The target was a gamma-glutamylcyclotransferase family protein from Ectothiorhodospira.

Target sequence: MHEVFVYGTLLQGLRHHGVLAGAQFLGHAHLRGRLFDLGPYPALRPGPDRVRGEIYRVDAATLAHMDRLEDYDPQDPAGSLYRRVTRRAWRVDGEPREVLVYLYNARVDPRCQIPHGDYRQYLESLRGKAAP

Starting minibinder sequence: SQKELGNDMEKFLKDNPEKLKYDPKKYKSEEDAIKALFEEFMKYMKKKYPGFEEMNPEDKKQNFLPFRKLYRDLQ

Backbone model:
């Protein structure tokens, strides 16, 4: 079993959350990084900002599915779009945990940064701007 | 911009859902089918944007990966 931090389309209520249907939700958390909007999905890079997400306990089959979704090849990490790495995250009660997370392994446009680090909130703000 | 290119990739794939199912009689692997579809996407972009320049091999490599991810996201 593995503990994975998610911050994008895998979040509860978002379009790919179904990949985690058999996983155990372990709570809300944050880690240090920098979040970017790439259009159809976000990117996480190393950085100093607070990035909000969720932690799940997943089996090996679910982790392999997540690798495929994120285009991460364990046999070629340097050539992958995302790289699965271990980082420290903090649950809402302040408990630290070592978690797997997918970091974007390609160039990002710094103008696409989501400075508050909360992808769900960011998407909600875009819907608010488009609301009638 | 990077966000706009990503959105164009997604639109192309969503507008052509029949192409998200590769034909194993035609291609040796899903990878080969995705590579062929990426070339179709590049032709689509040239038609849509007359000033769209042909990517050099390194830029094609860099943009193939986001395209492949989107293909898989839409499965």
């Amino acid at each position: 079993m593995h503990e994975v931090f998610v911050y994008g389309t895998l979040l509860q209520g978002l379009r790919h959350h179904g990949v985690l249907a058999g996983a155990q939700f372990l709570g809300h958390a944050h880690l240090r990084g920098r979040l970017f909007d790439l259009g159809p999905y976000p990117a996480l890079r190393p950085g100093p900002d607070r990035v909000r997400g969720e932690i799940y306990r997943v089996d090996a089959a679910t982790l392999a599915h997540m690798d495929r979704l994120e285009d991460y090849d364990p046999q070629d990490p340097a050539g992958s779009l995302y790289r699965r790495v271990t980082r420290r995250a903090w649950r809402v009660d302040g408990e630290p945990r070592e978690v797997l997370v997918y970091l974007y392994n390609a160039r990002v446009d710094p103008r696409c940064q989501i400075p508050h680090g909360d992808y769900r909130q960011y998407l909600e703000s875009l819907r608010g701007k488009a609301a009638p | 911009s990077q966000k706009e290119l990503g959105n164009d990739m997604e639109k192309f794939l969503k507008d052509n859902p029949e192409k998200l199912k590769y034909d194993p009689k035609k291609y040796k692997s899903e990878e080969d089918a995705i590579k062929a579809l990426f070339e179709e996407f590049m032709k689509y972009m040239k038609k849509k944007y007359p000033g769209f320049e042909e990517m050099n091999p390194e830029d094609k490599k860099q943009n193939f990966l986001p395209f492949r991810k989107l293909y898989r996201d839409l499965q």

All structures and binding outcomes described here were predicted from modelled interfaces, and none was measured.

## Mutant 1

Two binder edits were combined, Gln2 to His and Leu65 to Tyr. Gln2, in helix 1, had packed against target Leu38, Val108 and Asp109 and hydrogen-bonded to the backbone at Arg107 and Asp109. Leu65, in helix 3, had rested on target Leu81. Predicted affinity fell, and no reliable binding mode emerged. Either ring may have fitted poorly, but their effects could not be separated.

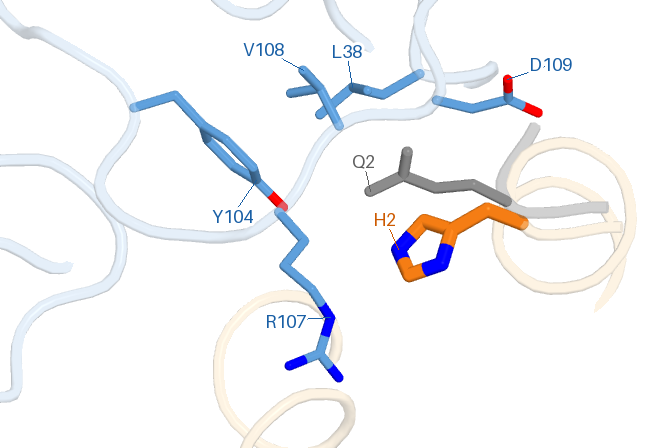
Gln2 to His near target Leu38, Val108 and Asp109, with the old side chain gray, the new one orange and target residues blue. Here and below, any dashes link polar atoms that lie close in one sampled model; a bond that most other predictions lack is treated as absent in the text.

## Mutant 2

The binder's Ser1 was changed to Asn and Asn7 to Asp. Ser1 had lacked a stable partner, while Asn7 had lain against target Gly39. Predicted affinity rose, and this mutant became the parent sequence. Asn1 packed on target Cys112, Asp7 only grazed Gly39 and Pro40, and binder Pro66 gained a backbone hydrogen bond to target Tyr41. The added contacts may have helped, although neither edit could be credited alone.

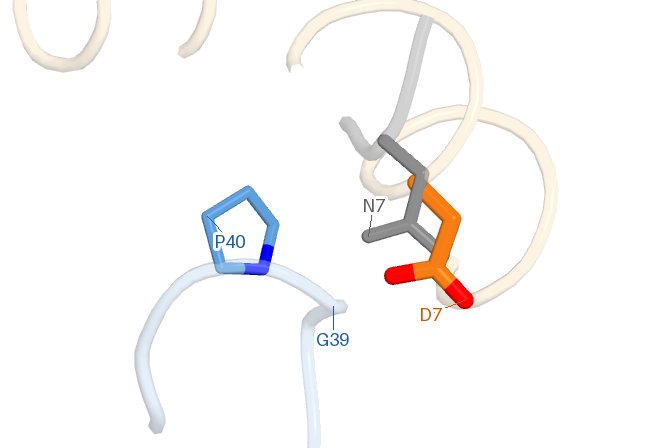
Asn7 to Asp beside target Gly39 and Pro40.

## Mutant 3

Binder Glu58, which had brushed target Arg107 from helix 3, was changed to Lys. A rise in predicted affinity followed, and the edit joined the parent sequence. Lys58 made no persistent contact, and binder Gln2 lost its packing on target Val108 and Asp109, so the contacts did not explain the gain.

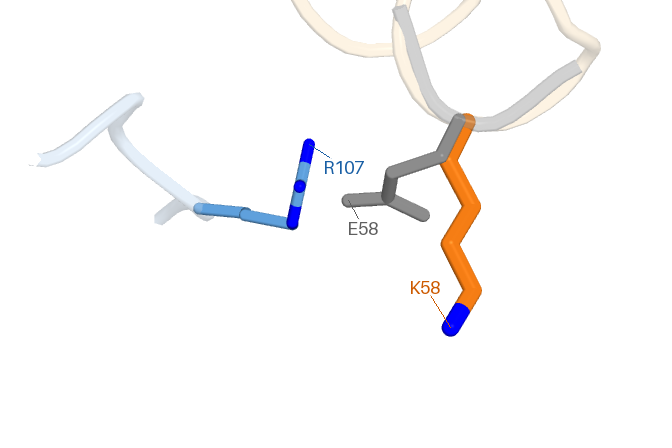
Glu58 to Lys, shown with target Arg107.

## Mutant 4

Helix 3 of the binder received two edits, Gln62 to Lys and Leu70 to Met. Gln62 had lightly touched target Arg107, Val108 and Asp109. Leu70 had packed on target Pro40 and Tyr41, with a backbone hydrogen bond to the latter. Predicted affinity fell sharply, and the complex could not be modelled with confidence. Lys may have been repelled by Arg107, or flexible Met may have fitted the two rings less well than branched Leu.

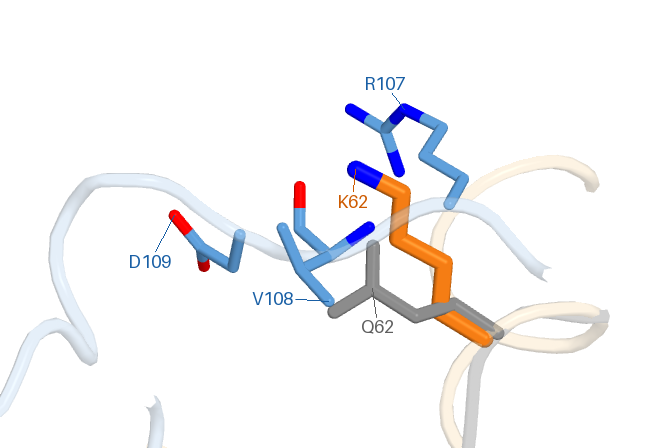
Gln62 to Lys near target Arg107, Val108 and Asp109.

## Mutant 5

The single edit was binder Lys3 to Ser. In the parent sequence, Lys3 had packed on target Leu123 and Leu126 and formed a backbone hydrogen bond with Asp37. The fall in predicted affinity was large, with no dependable pose. Ser was probably too short to supply either the hydrocarbon packing of Lys or a positive charge near Asp37.

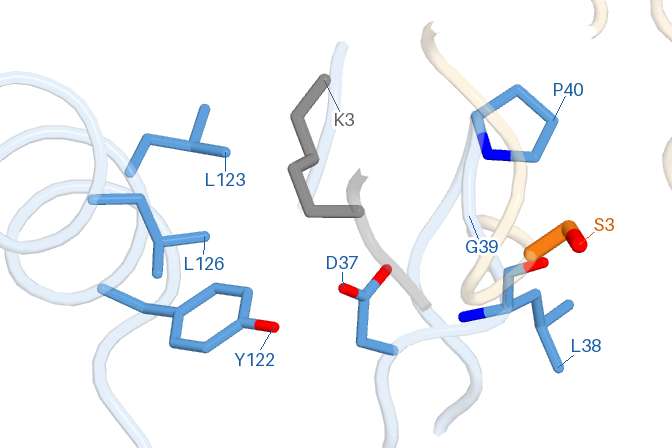
Lys3 to Ser with target Asp37, Leu123 and Leu126.

## Mutant 6

Binder Asp59, a helix 3 residue with no lasting target contact, was changed to Leu. Predicted affinity fell steeply. Leu59 found no partner either, leaving no direct explanation. An acidic residue may have been useful through longer-range attraction to target Arg107 and Arg111.

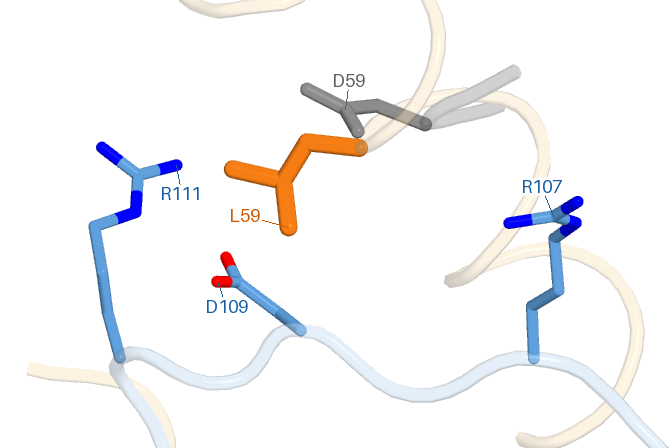
Asp59 to Leu, shown with target Arg107, Asp109 and Arg111.

## Mutant 7

The binder's Asp73, which had hydrogen-bonded to target Tyr41, was changed to Gly. This brought a large fall in predicted affinity. Gly73 only skimmed target His16 and Leu69, and a salt bridge gained between binder Lys3 and target Asp37 did not compensate. Losing the hydrogen bond was the likely cost, and Gly may also have loosened the end of helix 3.

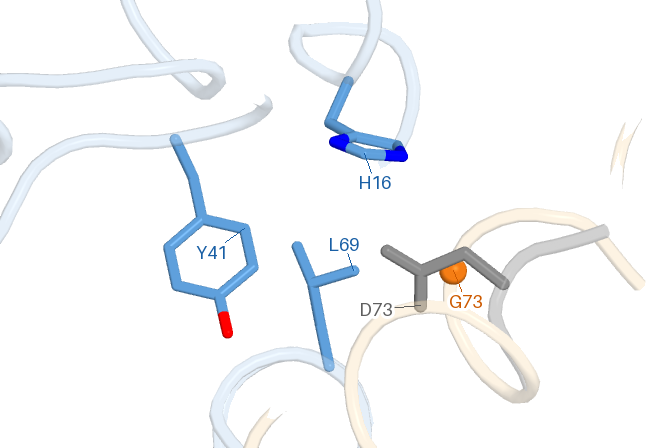
Asp73 to Gly near target His16, Tyr41 and Leu69.

## Mutant 8

Binder Asp59 to Glu was paired with Leu70 to Asp. The former position had made no stable contact, whereas Leu70 had covered target Pro40 and Tyr41. Predicted affinity fell far below that of the parent sequence. Glu59 remained unengaged, and Asp70 hydrogen-bonded to Tyr41 but no longer packed on either ring. Placing a charge against this largely nonpolar surface seemed the likelier cause, though it was not tested alone.

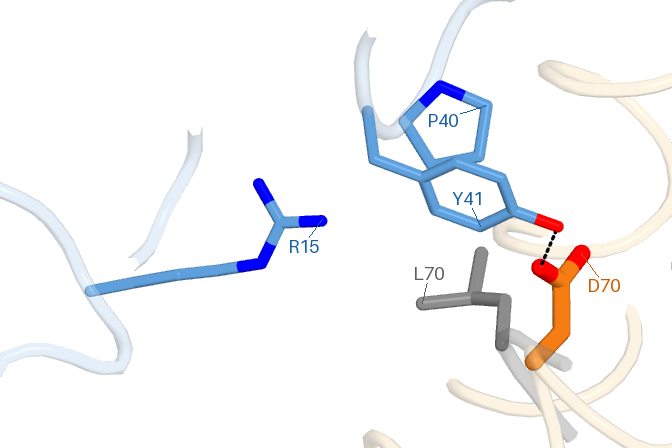
Leu70 to Asp with target Arg15, Pro40 and Tyr41.

## Mutant 9

The binder edits were Gln2 to Arg and Lys69 to Glu. In the parent sequence, Gln2 had packed on target Asp37, Leu38 and Cys112 and hydrogen-bonded to the Leu38 backbone. Lys69 had packed on target Tyr41, Leu81 and Tyr82, hydrogen-bonded to the backbone of target Leu69 and formed a salt bridge with target Glu70. Predicted affinity fell heavily, and no convincing pose was found. Charge reversal beside Glu70 was a plausible cause, as was the bulk of Arg2.

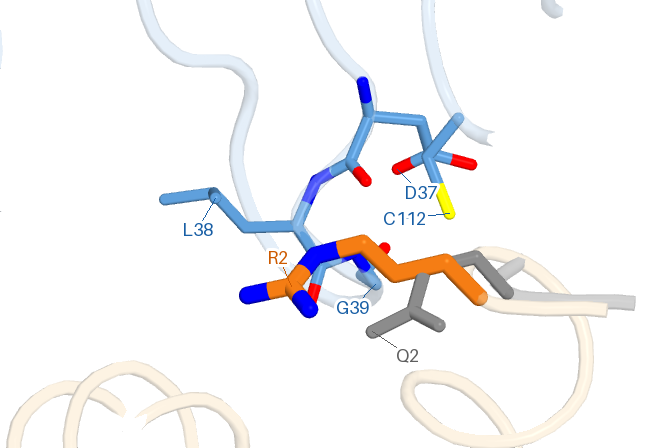
Gln2 to Arg near target Asp37, Leu38 and Cys112.

## Mutant 10

Binder Glu10, in helix 1 and in marginal contact with target Arg15, was shortened to Asp. Predicted affinity fell. Asp10 packed on target Pro40 instead, while binder Gln2 and Lys3 gained contacts elsewhere. Because the charge was unchanged, the shorter reach toward Arg15 may have mattered, although the evidence was thin.

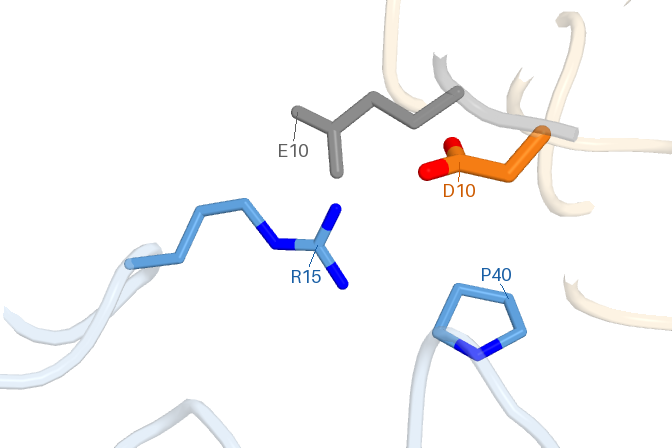
Glu10 to Asp with target Arg15 and Pro40.

## Mutant 11

Binder Lys69 was changed to Ile. Its chain had lain against target Tyr41, Leu81 and Tyr82, and its amine had engaged target Glu70 and the Leu69 backbone. A large fall in predicted affinity resulted, and the binder's placement became uncertain. Ile offered hydrocarbon but neither the reach nor the amine of Lys, suggesting that nonpolar packing alone could not satisfy this site.

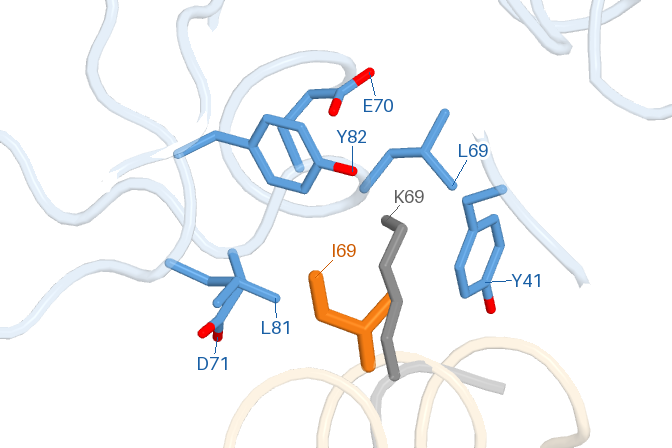
Lys69 to Ile among target Tyr41, Leu69, Glu70, Leu81 and Tyr82.

## Mutant 12

Binder Gln2, which had sat against target Asp37, Leu38 and Cys112, was changed to Glu. Predicted affinity fell markedly. Glu2 packed instead on target Arg107 and Val108, forming a salt bridge with Arg107 and a hydrogen bond to the Asp109 backbone. It also lay close to the negative charge of Asp109. That repulsion, and the loss of the amide's hydrogen-bond donor, may have outweighed the new salt bridge.

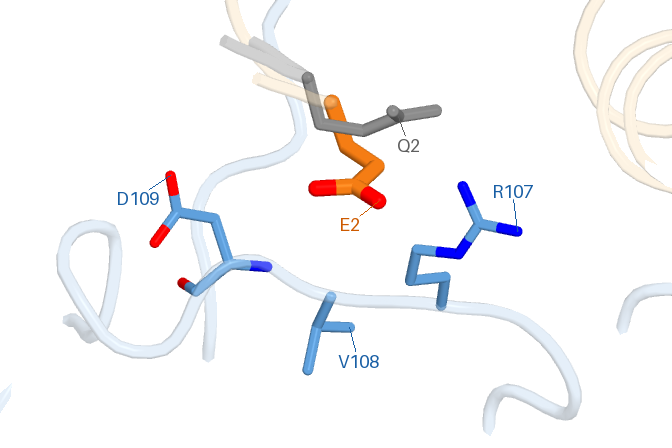
Gln2 to Glu beside target Arg107, Val108 and Asp109.

## Mutant 13

Binder Gln2 was next changed to Lys, replacing the residue that had packed on target Leu38 and hydrogen-bonded to its backbone. The mutant showed a steep fall in predicted affinity and had no credible pose. Since both charges had fared badly here, the site appeared to prefer a neutral amide able to donate and accept hydrogen bonds.

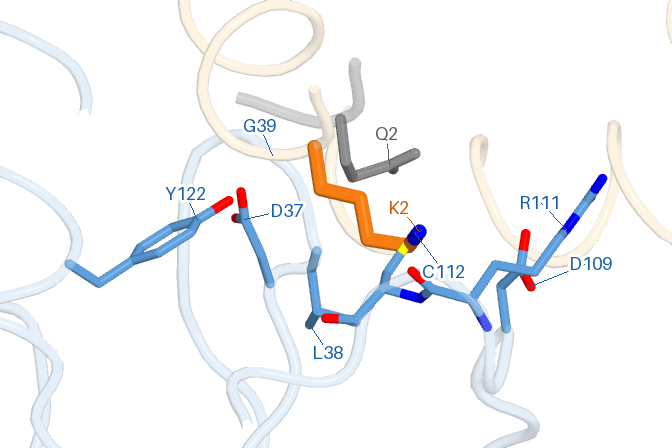
Gln2 to Lys near target Asp37, Leu38, Asp109 and Cys112.

## Mutant 14

In helix 1, binder Met9 had packed on target Pro40 and was changed to Trp. Predicted affinity fell by a wide margin. Trp9 made only glancing contact with Pro40. Binder Lys3 came close to the like charge of target Arg15, and binder Lys69 lost its salt bridge to target Glu70. The bulky indole may have shifted the binder's position on the target.

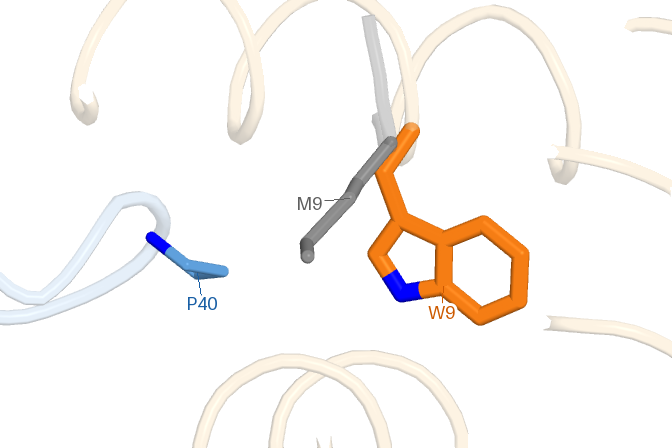
Met9 to Trp beside target Pro40.

## Mutant 15

Binder Asp59 to Glu was combined with Gln62 to Leu. Asp59 had lacked a steady partner, and Gln62 had only brushed target Arg107, Val108 and Asp109. Predicted affinity was essentially unchanged, and the parent sequence was retained. Neither new residue held a target contact. The apparent tolerance of Glu59 was consistent with a preference for an acid there, and it pointed to Asp70 as the costly edit in mutant 8.

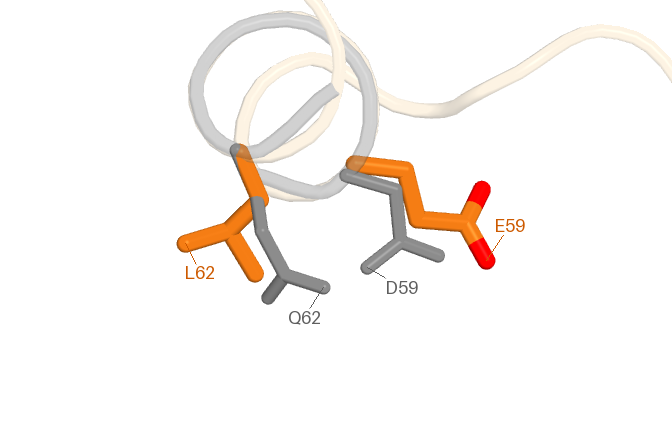
Gln62 to Leu and Asp59 to Glu, with no target residue close enough to be drawn.

## Mutant 16

Binder Pro66, which had packed on target Leu38 and Pro40 from within helix 3, was changed to Leu. Predicted affinity rose, and the edit was kept. Leu66 packed on target Tyr41, and binder Gln2 regained its contacts with target Val108 and Asp109, although binder Lys69 lost its salt bridge to target Glu70. Leu probably suited the aromatic ring, and it may have steadied the helix by restoring the backbone NH that Pro lacks.

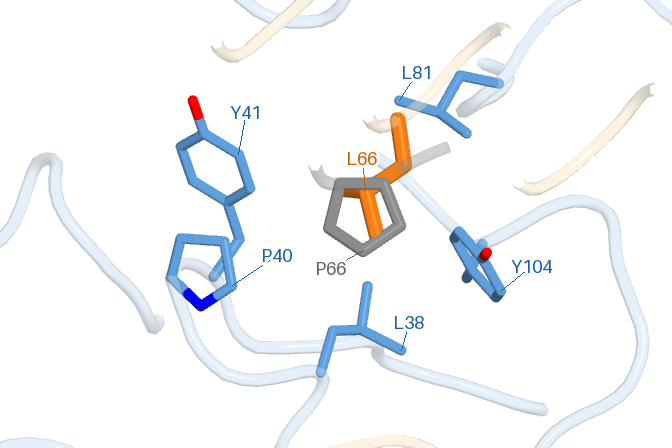
Pro66 to Leu with target Leu38, Pro40 and Tyr41.

## The resulting design and the target's preferences

Mutant 16 was the best design overall, with a confidently modelled interface and a predicted affinity far above that of the starting binder. It carried Ser1 to Asn, Asn7 to Asp, Glu58 to Lys and Pro66 to Leu.

Final sequence: NQKELGDDMEKFLKDNPEKLKYDPKKYKSEEDAIKALFEEFMKYMKKKYPGFEEMNPKDKKQNFLLFRKLYRDLQ

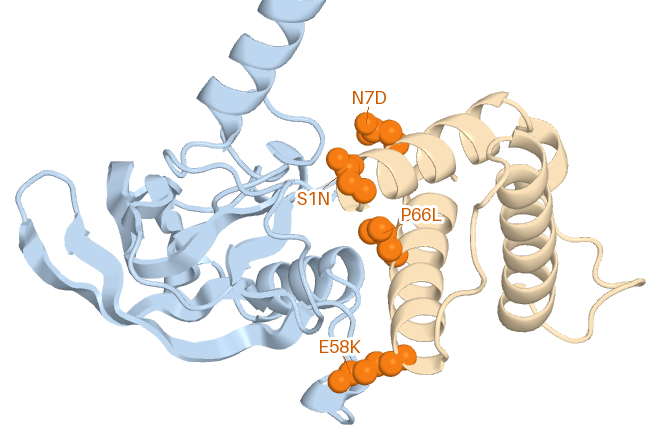
The whole final complex, with the target pale blue, the binder pale orange and side chains that differ from the start as orange spheres.

The predictions favored a binder whose helix 3 gathered around target Tyr41. This called for nonpolar Leu at binder positions 66 and 70, the latter also covering target Pro40, and a hydrogen-bonding Asp at 73. At position 69 they favored Lys, long enough to pack on target Tyr41, Leu81 and Tyr82 and still hydrogen-bond to the backbone beyond. Binder Leu65 added packing on target Leu81.

In helix 1, the models preferred neutral Gln at position 2, against target Leu38, Val108 and Asp109, and Lys at 3, paired with target Asp37. Complementary charges completed the interface, with binder Glu10 meeting target Arg15 and binder Asp59 meeting target Arg107. Binder Arg68 and Arg72 both paired with target Asp71, although neither was varied.

The predictions argued against a charge at binder position 2, shorter side chains at 3, 10 or 73, a bulky ring at 9, and nonpolar replacements at 59 or 69. Less certainly, because it was only changed alongside other residues, Leu70 was best left in place.